# Interface replacements in an antibody Fv against archaeal ribonuclease P protein component 1

The starting design was an antibody Fv modelled against the strands and loops of archaeal ribonuclease P protein component 1. All structures and binding effects described here were computed, not measured.

Target sequence: MITPYNILRHELIGLDVEIVEASNPSLVGVKGRVVDETRNTLIIEKSNGKEIVVPKDIAVFKFKLGDNKYVKVIGSLLIGRPEDRLKRKIKNIYPY

Starting design: VH: QVQLQESGPGLVKPSETLSLTCTVSGFDIEFNALHWVRQAPGKGLEWLGVIYVGDITEYNTPFTSRLTISVDTSKNQFSLKLSSVTAADTAVYYCARQVGTALAHWGQGTLVTVSS VL: EIVLTQSPDFQSVTPKEKVTITCRASQSVSYNLHWYQQKPDQSPKLLIKHASTLVSGIPSRFSGSGSGTDFTLTINSLEAEDAATYYCQQSYDLPWTFGQGTKLEIK

Co-folded model of the target and the binder:
């Protein structure tokens, strides 16, 4: 279903996530589940029920795909929602 | 109980800096997206900017050179500074807390008048 | 910048009637569209989040629908306390923007 090859074009809501790198070190290790997104942010619900709003382009995220299966994604690659990311052309994959 | 309350001077002279503080309770200020919105008398709502976790800020385009939003976690406060004010900056200023992608909790608002 | 255009700007309505307010976005905002109620001298109050989700504590006569560019707020049986100004707001992209507002009055 979700693979490392299609995650950029997949809906992220419902995925377990961990912040593994961030411009602010206090974010590293934050875990939760994606509950919403905007063009520029992920909304992550932590296990205590509290939400955190994380700008996509300041972090590297680790998403759980299945039992012991994970993918790391540089957050700038997640800019936009799935429908916008589906429209991305291959020749413009380079980072901003 | 979630609460937000704006405070600051109600009168500011032209060309000076408007400075407001929002005091919060009932949530962890550090891990929340916190917004400022204003409303000129008799007018609609205007989004000014947001501060995200990690002191990342985004400002509405007309304000990028004049607006600073900051947070002080030790005081449970976040603040707005708007420099070089004119009469056009007269408005009710609201602080608001984002839940999901909506502004779920709002302060009561504080009127700031820019006048000589 | 995403412009939100509400219709109508103003409406005078008899109690118990159905009210429909529309919001059109200049480009898609997905379902990152929210509705607020503001009574005179009060802060805005969130009614509907994410196009159609009723906020806890808001009466069930309020509902929202739509996605993408066309959104609707409905009040199925207007009550006197619903006299207010209503705003749509998009949170999809920066800067966040509000519609110009719709003022409802009771006849």
């Amino acid at each position: 279903m979700i693979t490392p090859y299609n995650i950029l074009r997949h809906e992220l809501i419902g995925l377990d996530v961990e912040i593994v790198e961030a411009s602010n070190p206090s974010l590293v290790g934050v875990k939760g589940r994606v509950v919403d997104e905007t063009r520029n942010t992920l909304i992550i619900e932590k296990s205590n029920g509290k939400e955190i709003v994380v700008p996509k382009d300041i972090a590297v995220f680790k998403f759980k795909l299945g039992d012991n299966k994970y993918v790391k994604v540089i957050g700038s690659l997640l800019i936009g929602r799935p429908e916008d990311r589906l429209k991305r052309k291959i020749k413009n994959i380079y980072p901003y | 109980q979630v609460q937000l309350q704006e405070s600051g001077p109600g009168l500011v002279k032209p060309s000076e800096t408007l400075s407001l503080t929002c005091t919060v309770s009932g949530f962890d200020i550090e891990f929340n997206a916190l917004h400022w919105v204003r409303q000129a008398p008799g007018k609609g709502l205007e989004w000014l900017g947001v501060i995200y976790v990690g002191d990342i800020t985004e400002y509405n385009t007309p304000f990028t050179s004049r607006l600073t939003i900051s947070v002080d976690t030790s005081k449970n406060q976040f603040s707005l500074k708007l420099s070089s004010v004119t009469a056009a900056d007269t408005a009710v200023y609201y602080c608001a807390r984002q839940v999901g992608t909506a502004l779920a909790h709002w302060g009561q608002g504080t009127l700031v008048t820019v006048s000589s | 910048e995403i412009v939100l255009t509400q219709s109508p700007d103003f409406q005078s309505v008899t109690p118990k009637e159905k009210v429909t307010i529309t919001c059109r976005a200049s480009q898609s905002v997905s379902y990152n569209l929210h509705w607020y109620q503001q009574k005179p001298d009060q802060s805005p109050k969130l009614l509907i989040k994410h196009a159609s989700t009723l906020v806890s504590g808001i009466p069930s006569r309020f509902s929202g629908s739509g996605s993408g560019t066309d959104f609707t707020l409905t009040i199925n049986s207007l009550e006197a306390e619903d006299a207010a100004t209503y705003y749509c707001q998009q949170s999809y992209d920066l800067p966040w923007t509000f519609g110009q507002g719709t003022k409802l009055e009771i006849k």

Numbering is sequential along each chain, and antibody residues are marked heavy or light. Heavy F31, A33, Y52, V53 and I56 covered a mostly nonpolar patch formed by target L27, T41, I52, V53, P55 and I58. In CDR-H3, the heavy G100 backbone hydrogen-bonded to target E51, and heavy T101 lay against target D36, T38 and I43.

The light chain met a more polar surface. Light S30 and Y31 hydrogen-bonded to target R81, and light H50 to target D36. Light Y92 paired backbones with target R39, which also formed a salt bridge with light D93. Each round tested one replacement on the reference, meaning the best design so far.

Round 1. Heavy A33->F enlarged a CDR-H1 residue whose methyl group rested on target V53. The variant came out far behind in the prediction and was dropped. It could not be placed reliably on the target, so its contacts were unknown. A phenyl ring probably did not fit where alanine already reached the surface.

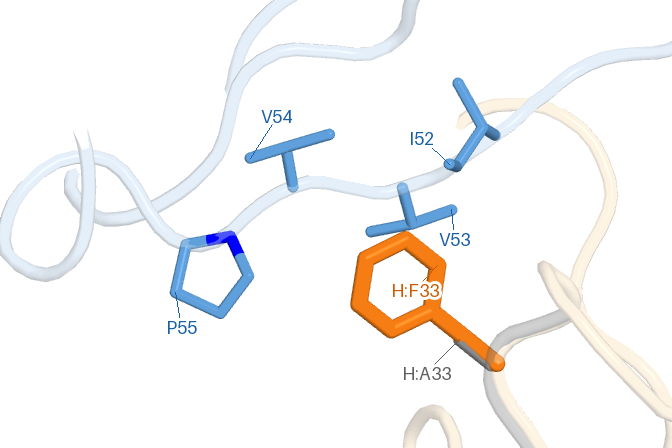
Heavy A33->F laid onto the earlier design's pose, with the old side chain gray, the new one orange, and target I52, V53, V54 and P55 blue. In every panel, a dashed line is a polar contact in that particular model; the description keeps to bonds found in a majority of the models.

Round 2. Light S30->D put a carboxylate in CDR-L1, where serine had hydrogen-bonded to target R81. The predicted effect was negative, and serine stayed. An acid near arginine might seem attractive, but the model gave no trustworthy arrangement from which to read a salt bridge or a cause for the loss.

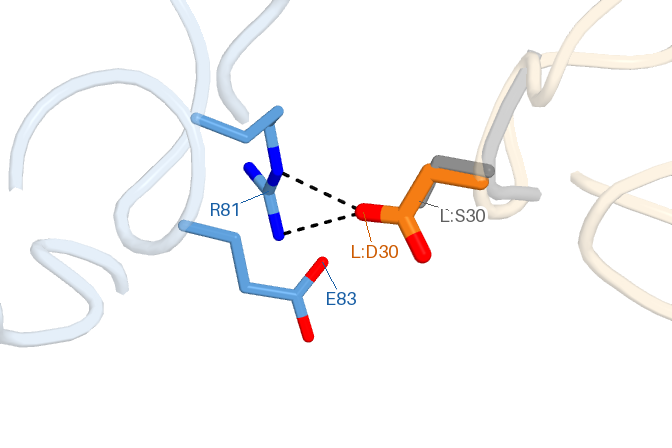
Light S30->D, with target R81 and E83.

Round 3. Light N32->H changed a CDR-L1 residue that only grazed target D36, E37, T38 and R81. This variant was expected to be a stronger binder and became the reference. Histidine lay against target R81 and hydrogen-bonded to it, suggesting that the ring filled space asparagine had left open. Light S30 and Y31 lost their own bonds to that arginine, while heavy F31 gained contact with target L27 and a backbone hydrogen bond to target V53, so the benefit may have been spread across both chains.

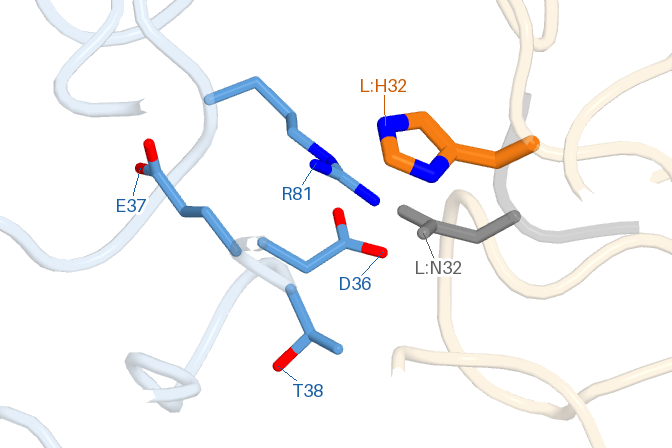
Light N32->H, with target D36, E37, T38 and R81.

Round 4. Heavy V53->P placed proline in CDR-H2, where valine now touched target N24 and P55. The replacement was computed to be unfavorable and was not kept. Proline rested on target V53 instead. In this pose, the new contact apparently did not make up for those surrendered.

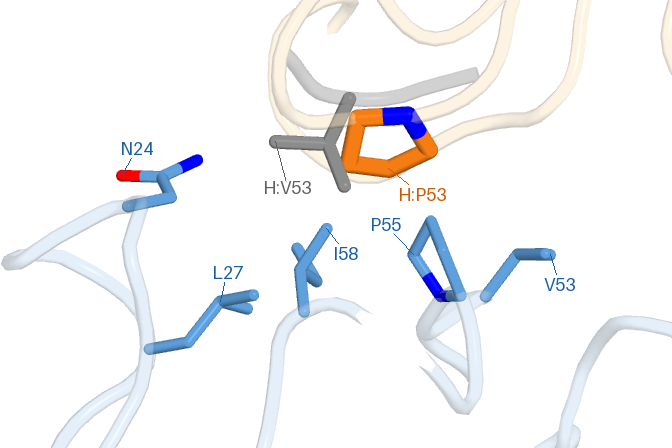
Heavy V53->P, with target N24, L27, V53, P55 and I58.

Round 5. Heavy F31->E exchanged a CDR-H1 aromatic ring for an acid. The phenylalanine had lain against target S26, L27 and I52 and paired backbones with target V53. Glutamate came out ahead in the prediction and was carried forward. It formed a salt bridge with target K46, and the antibody shifted on the target. Heavy V53 reached target I52, heavy T101 met target I43, and the heavy G54 backbone bonded to target N24, although hydrogen bonds to target N40 and E51 were lost. The charge pair and the new seating together probably outweighed the ring's packing.

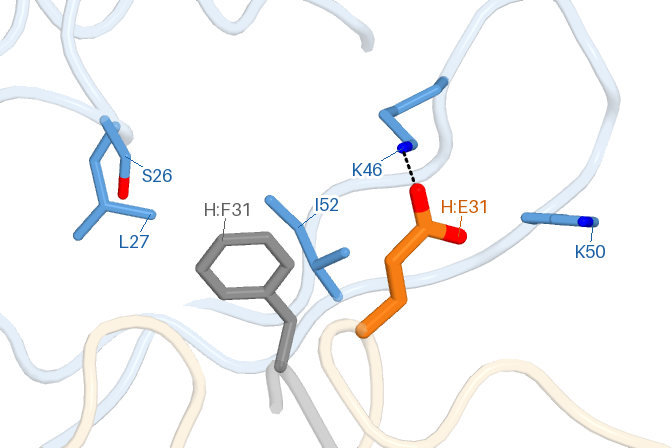
Heavy F31->E, with target S26, L27, K46, K50 and I52.

Round 6. Light H32->W replaced a histidine that by now hydrogen-bonded to the backbone of target E37 and touched target T38. The predicted effect was strongly negative, so histidine remained. No dependable pose emerged for the variant. Since histidine had also beaten the smaller asparagine, the site plausibly had room for one polar ring but not for a bulky indole.

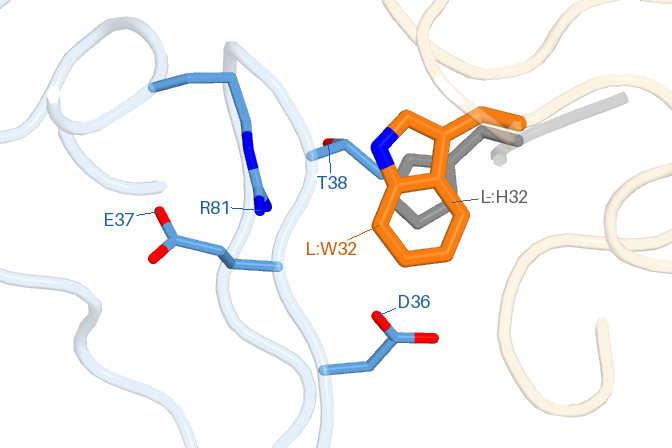
Light H32->W, with target D36, E37, T38 and R81.

Round 7. Heavy E31->K reversed the charge of the residue paired with target K46. The variant was expected to be a weaker binder and was set aside. Its lysine sat close to target K46, putting two positive groups where a salt bridge had been. That supported the inference that charge mattered at this position.

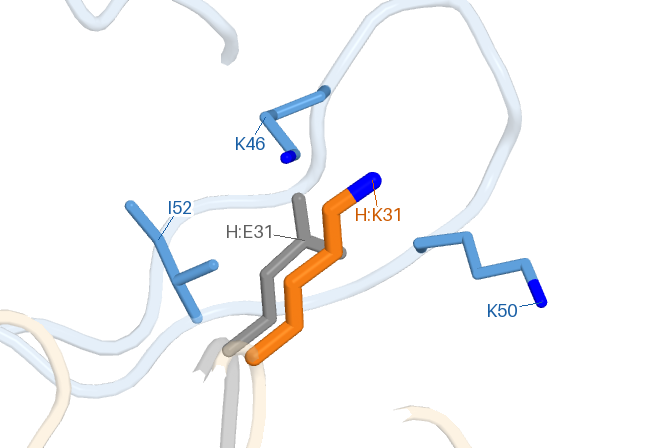
Heavy E31->K, with target K46, K50 and I52.

Round 8. Heavy Y52->I substituted a branched aliphatic side chain for the CDR-H2 tyrosine spanning target T41, V53 and P55. It was predicted to be harmful, and the reference stood. Isoleucine kept target V53 and P55 but fell short of target T41, and neighboring heavy V53 lost contact with target I52. Hydrophobicity alone seemed insufficient without the reach of tyrosine.

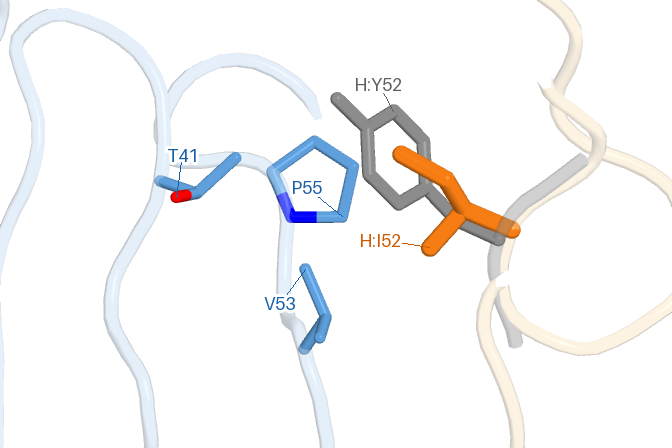
Heavy Y52->I, with target T41, V53 and P55.

Round 9. Heavy E31->Y put an aromatic ring in place of the glutamate bridged to target K46. This was computed to be highly unfavorable, and glutamate was retained. Tyrosine hydrogen-bonded to target S26, covered target L27 and I52, and paired backbones with target V53, much like the earlier phenylalanine. However, the salt bridge disappeared, along with the neighboring contacts gained in round 5. The arrangement associated with glutamate was apparently worth more than a longer set of contacts at this one residue.

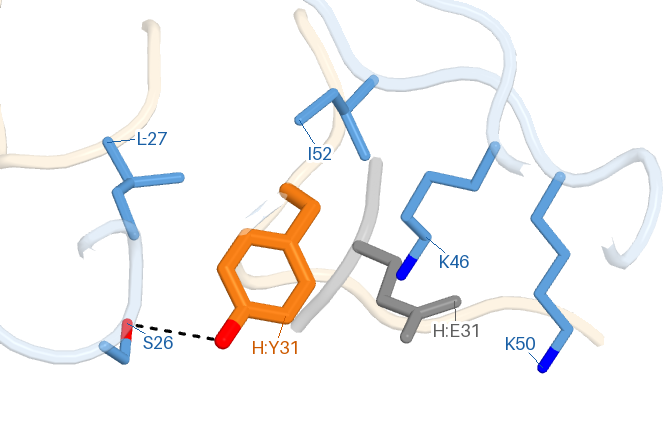
Heavy E31->Y, with target S26, L27, K46, K50 and I52.

Round 10. Heavy V53->P was tried on the current reference, in which valine touched target L27 and I52. The predicted effect was positive, and proline joined the reference. It touched only target I52, so added packing did not explain the gain. Proline restricts the backbone and may have steadied a loop shape suited to the shifted pose. The same replacement had fallen behind in round 4, before heavy E31 was present, showing how much its predicted value depended on its surroundings.

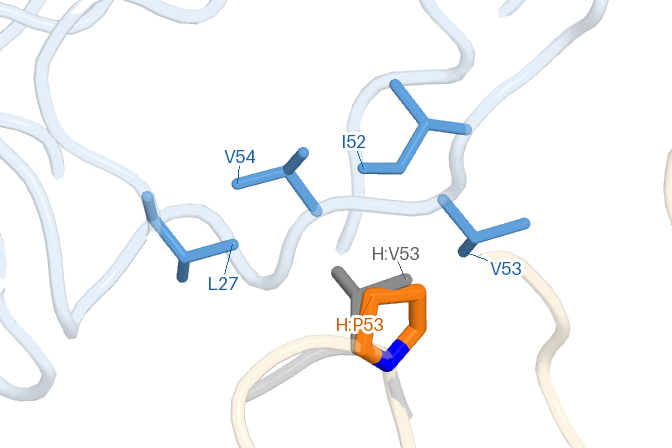
Heavy V53->P, with target L27, I52, V53 and V54.

Round 11. Light Y31->L replaced a CDR-L1 tyrosine that now leaned on target D36 and hydrogen-bonded to it. Leucine came out behind in the prediction and was discarded. It made no lasting contact with the target, probably because it was shorter and had no donor to offer a carboxylate. Light H50 picked up a bond to target D36, evidently without covering the loss.

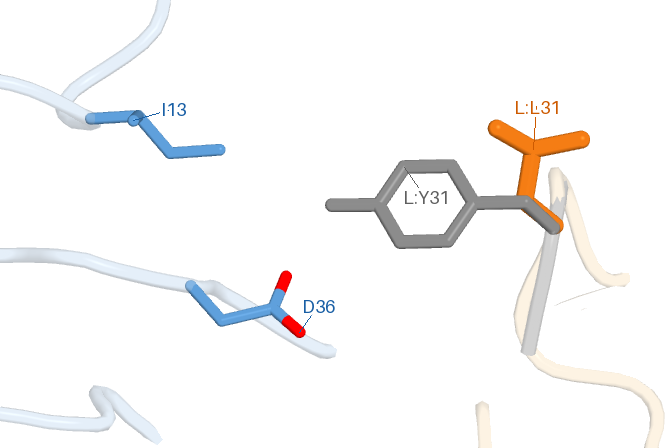
Light Y31->L, with target I13 and D36.

Round 12. Heavy I56->L moved the branch point of a CDR-H2 side chain lying on target P55 and I58. A weaker binder was expected, so isoleucine stayed. Leucine touched the same two residues, leaving the result unexplained by the contacts. A finer difference in fit or backbone preference may have been responsible.

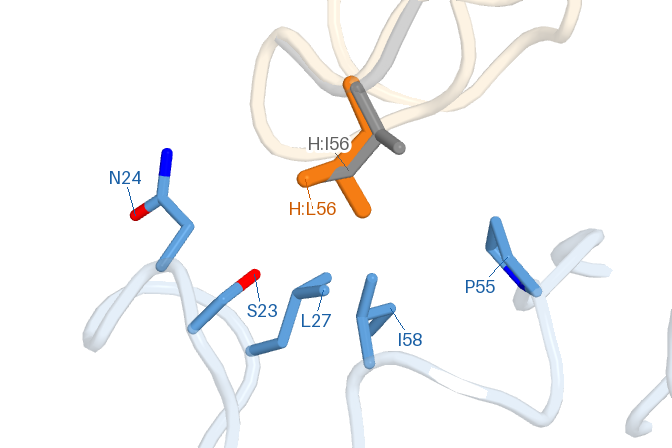
Heavy I56->L, with target S23, N24, L27, P55 and I58.

Round 13. Light S91->H introduced a ring at a CDR-L3 position that only brushed target T38. It was predicted to be very harmful and was not adopted. The new residue made a backbone hydrogen bond with target R81, but light Y31 lost both its packing and its bond to target D36, and heavy-chain contacts rearranged. The extra bulk probably unsettled its neighbors, so a lightly contacting residue was no guarantee of spare room.

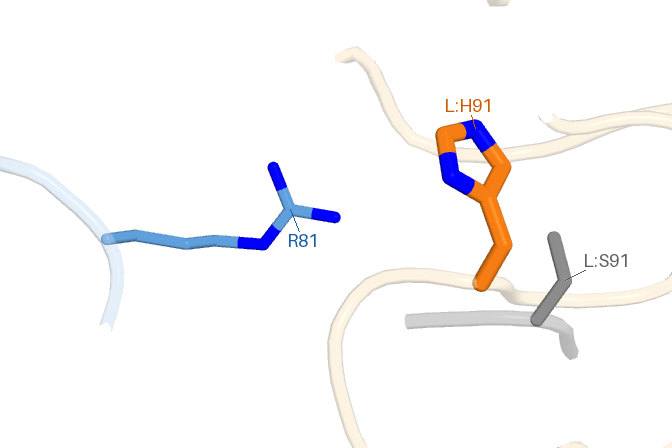
Light S91->H, with target R81.

Round 14. Heavy Y52->H put a smaller, more polar ring where tyrosine covered target T41, V53 and P55. The prediction placed this variant far behind, leaving the reference unchanged. Histidine held on to target P55 alone. Together with the isoleucine result, this suggested that the position needed to cover the whole patch, with the penalty growing as coverage shrank.

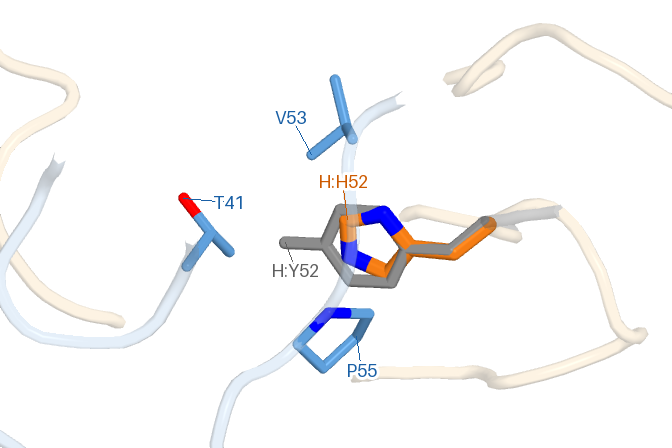
Heavy Y52->H, with target T41, V53 and P55.

Round 15. Heavy E58->R reversed the charge of a CDR-H2 glutamate lying close to target D57. The replacement was computed to be favorable and entered the reference. Arginine formed a salt bridge with target D57, and light D93 gained a hydrogen bond to target N40. The likely benefit was twofold: a repulsion between acids was removed and an attraction took its place.

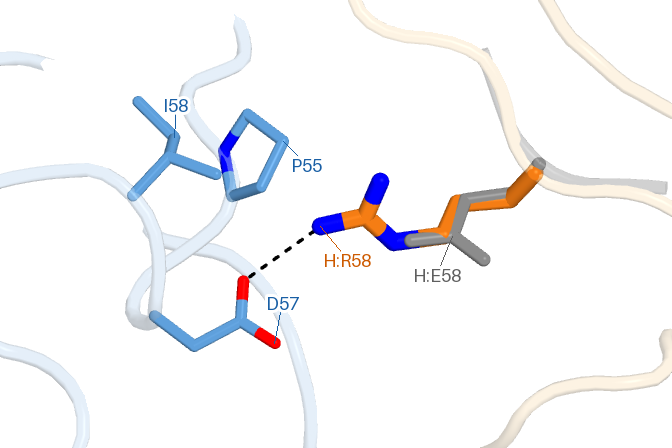
Heavy E58->R, with target P55, D57 and I58.

Round 16. Heavy A102->P altered a CDR-H3 residue with no persistent target contact. It was predicted to be harmless but offered no clear advantage, so alanine remained. Proline also stayed clear of the target, and the loop presumably accommodated it without disturbing the interface.

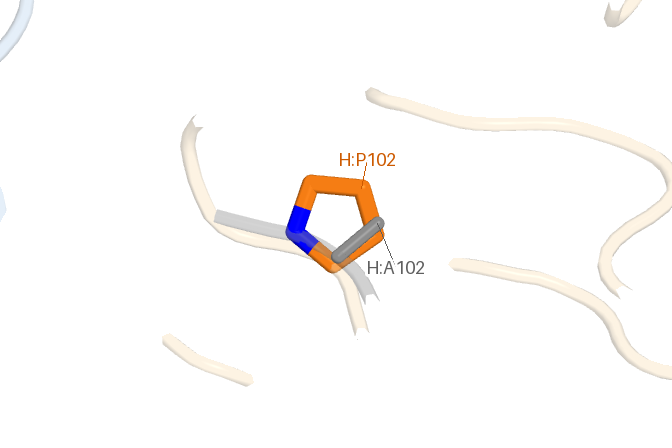
Heavy A102->P, with no target residue near enough to be drawn.

Round 17. Light L94->H changed a CDR-L3 residue that touched target N40 and hydrogen-bonded to it through the backbone. The two designs came out about level in the prediction, and leucine was kept. Histidine preserved both interactions, probably because a main-chain bond depends little on the side chain attached.

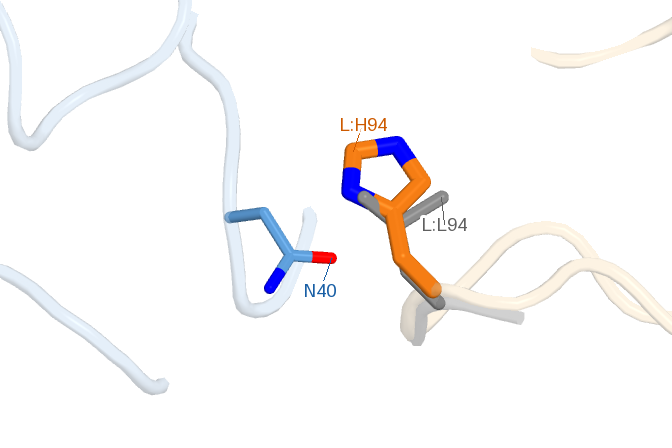
Light L94->H, with target N40.

Round 18. Light Y92->W enlarged a CDR-L3 aromatic residue that rested on target T38, R39 and R81 and paired backbones with target R39. The predicted effect was roughly neutral, and tyrosine stayed. Tryptophan kept all of these contacts and also reached target G80. Tyrosine apparently already supplied the packing that mattered.

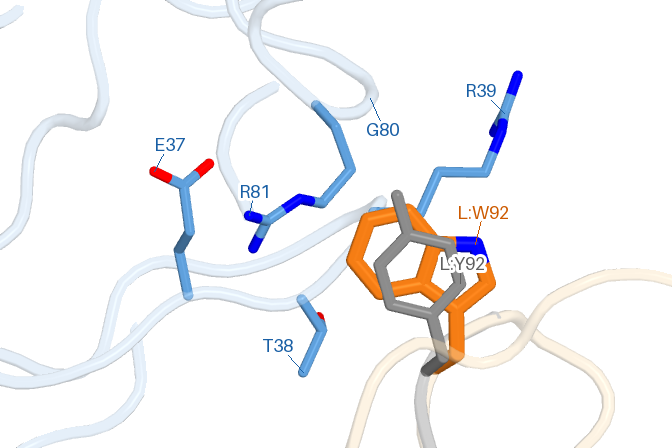
Light Y92->W, with target E37, T38, R39, G80 and R81.

The best design overall carried light N32->H + heavy F31->E + heavy V53->P + heavy E58->R. It came out far ahead of the starting design in the prediction, and its interface was modelled with confidence.

Final design: VH: QVQLQESGPGLVKPSETLSLTCTVSGFDIEENALHWVRQAPGKGLEWLGVIYPGDITRYNTPFTSRLTISVDTSKNQFSLKLSSVTAADTAVYYCARQVGTALAHWGQGTLVTVSS VL: EIVLTQSPDFQSVTPKEKVTITCRASQSVSYHLHWYQQKPDQSPKLLIKHASTLVSGIPSRFSGSGSGTDFTLTINSLEAEDAATYYCQQSYDLPWTFGQGTKLEIK

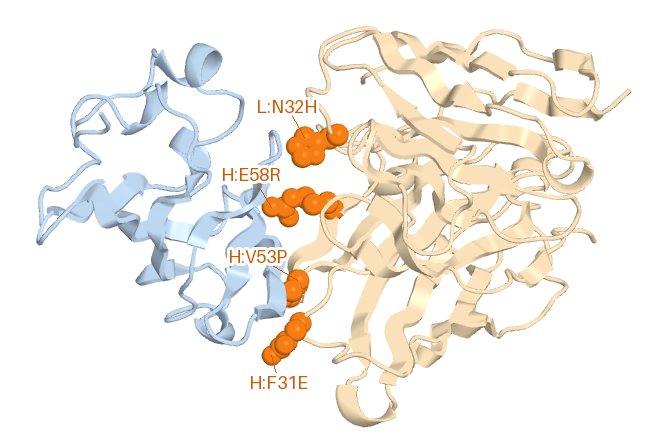
The whole final complex, with the target pale blue, the binder pale orange and the side chains that differ from the start as orange spheres.

On the heavy chain, the predictions favored a closely fitted nonpolar center flanked by complementary charges: an acid at heavy 31 for target K46 and arginine at heavy 58 for target D57. The center called for a small alanine at heavy 33, tyrosine at heavy 52 across target T41, V53 and P55, and isoleucine at heavy 56 on target P55 and I58. Proline at heavy 53 was favored only once heavy E31 was in place.

On the light chain, they favored side chains that could both pack and hydrogen-bond: tyrosine at light 31 for target D36 and histidine at light 32 beside target E37 and T38. Light 92 to 94 held the target loop around R39 and N40, partly through backbone bonds, and accepted tryptophan at light 92 or histidine at light 94. Light D93 supplied a salt bridge but was never varied. The predictions argued against like charges facing target K46 or D57, aromatics at heavy 31, smaller side chains at heavy 52 or light 31, aspartate at light 30, tryptophan at light 32, and rings at heavy 33 or light 91.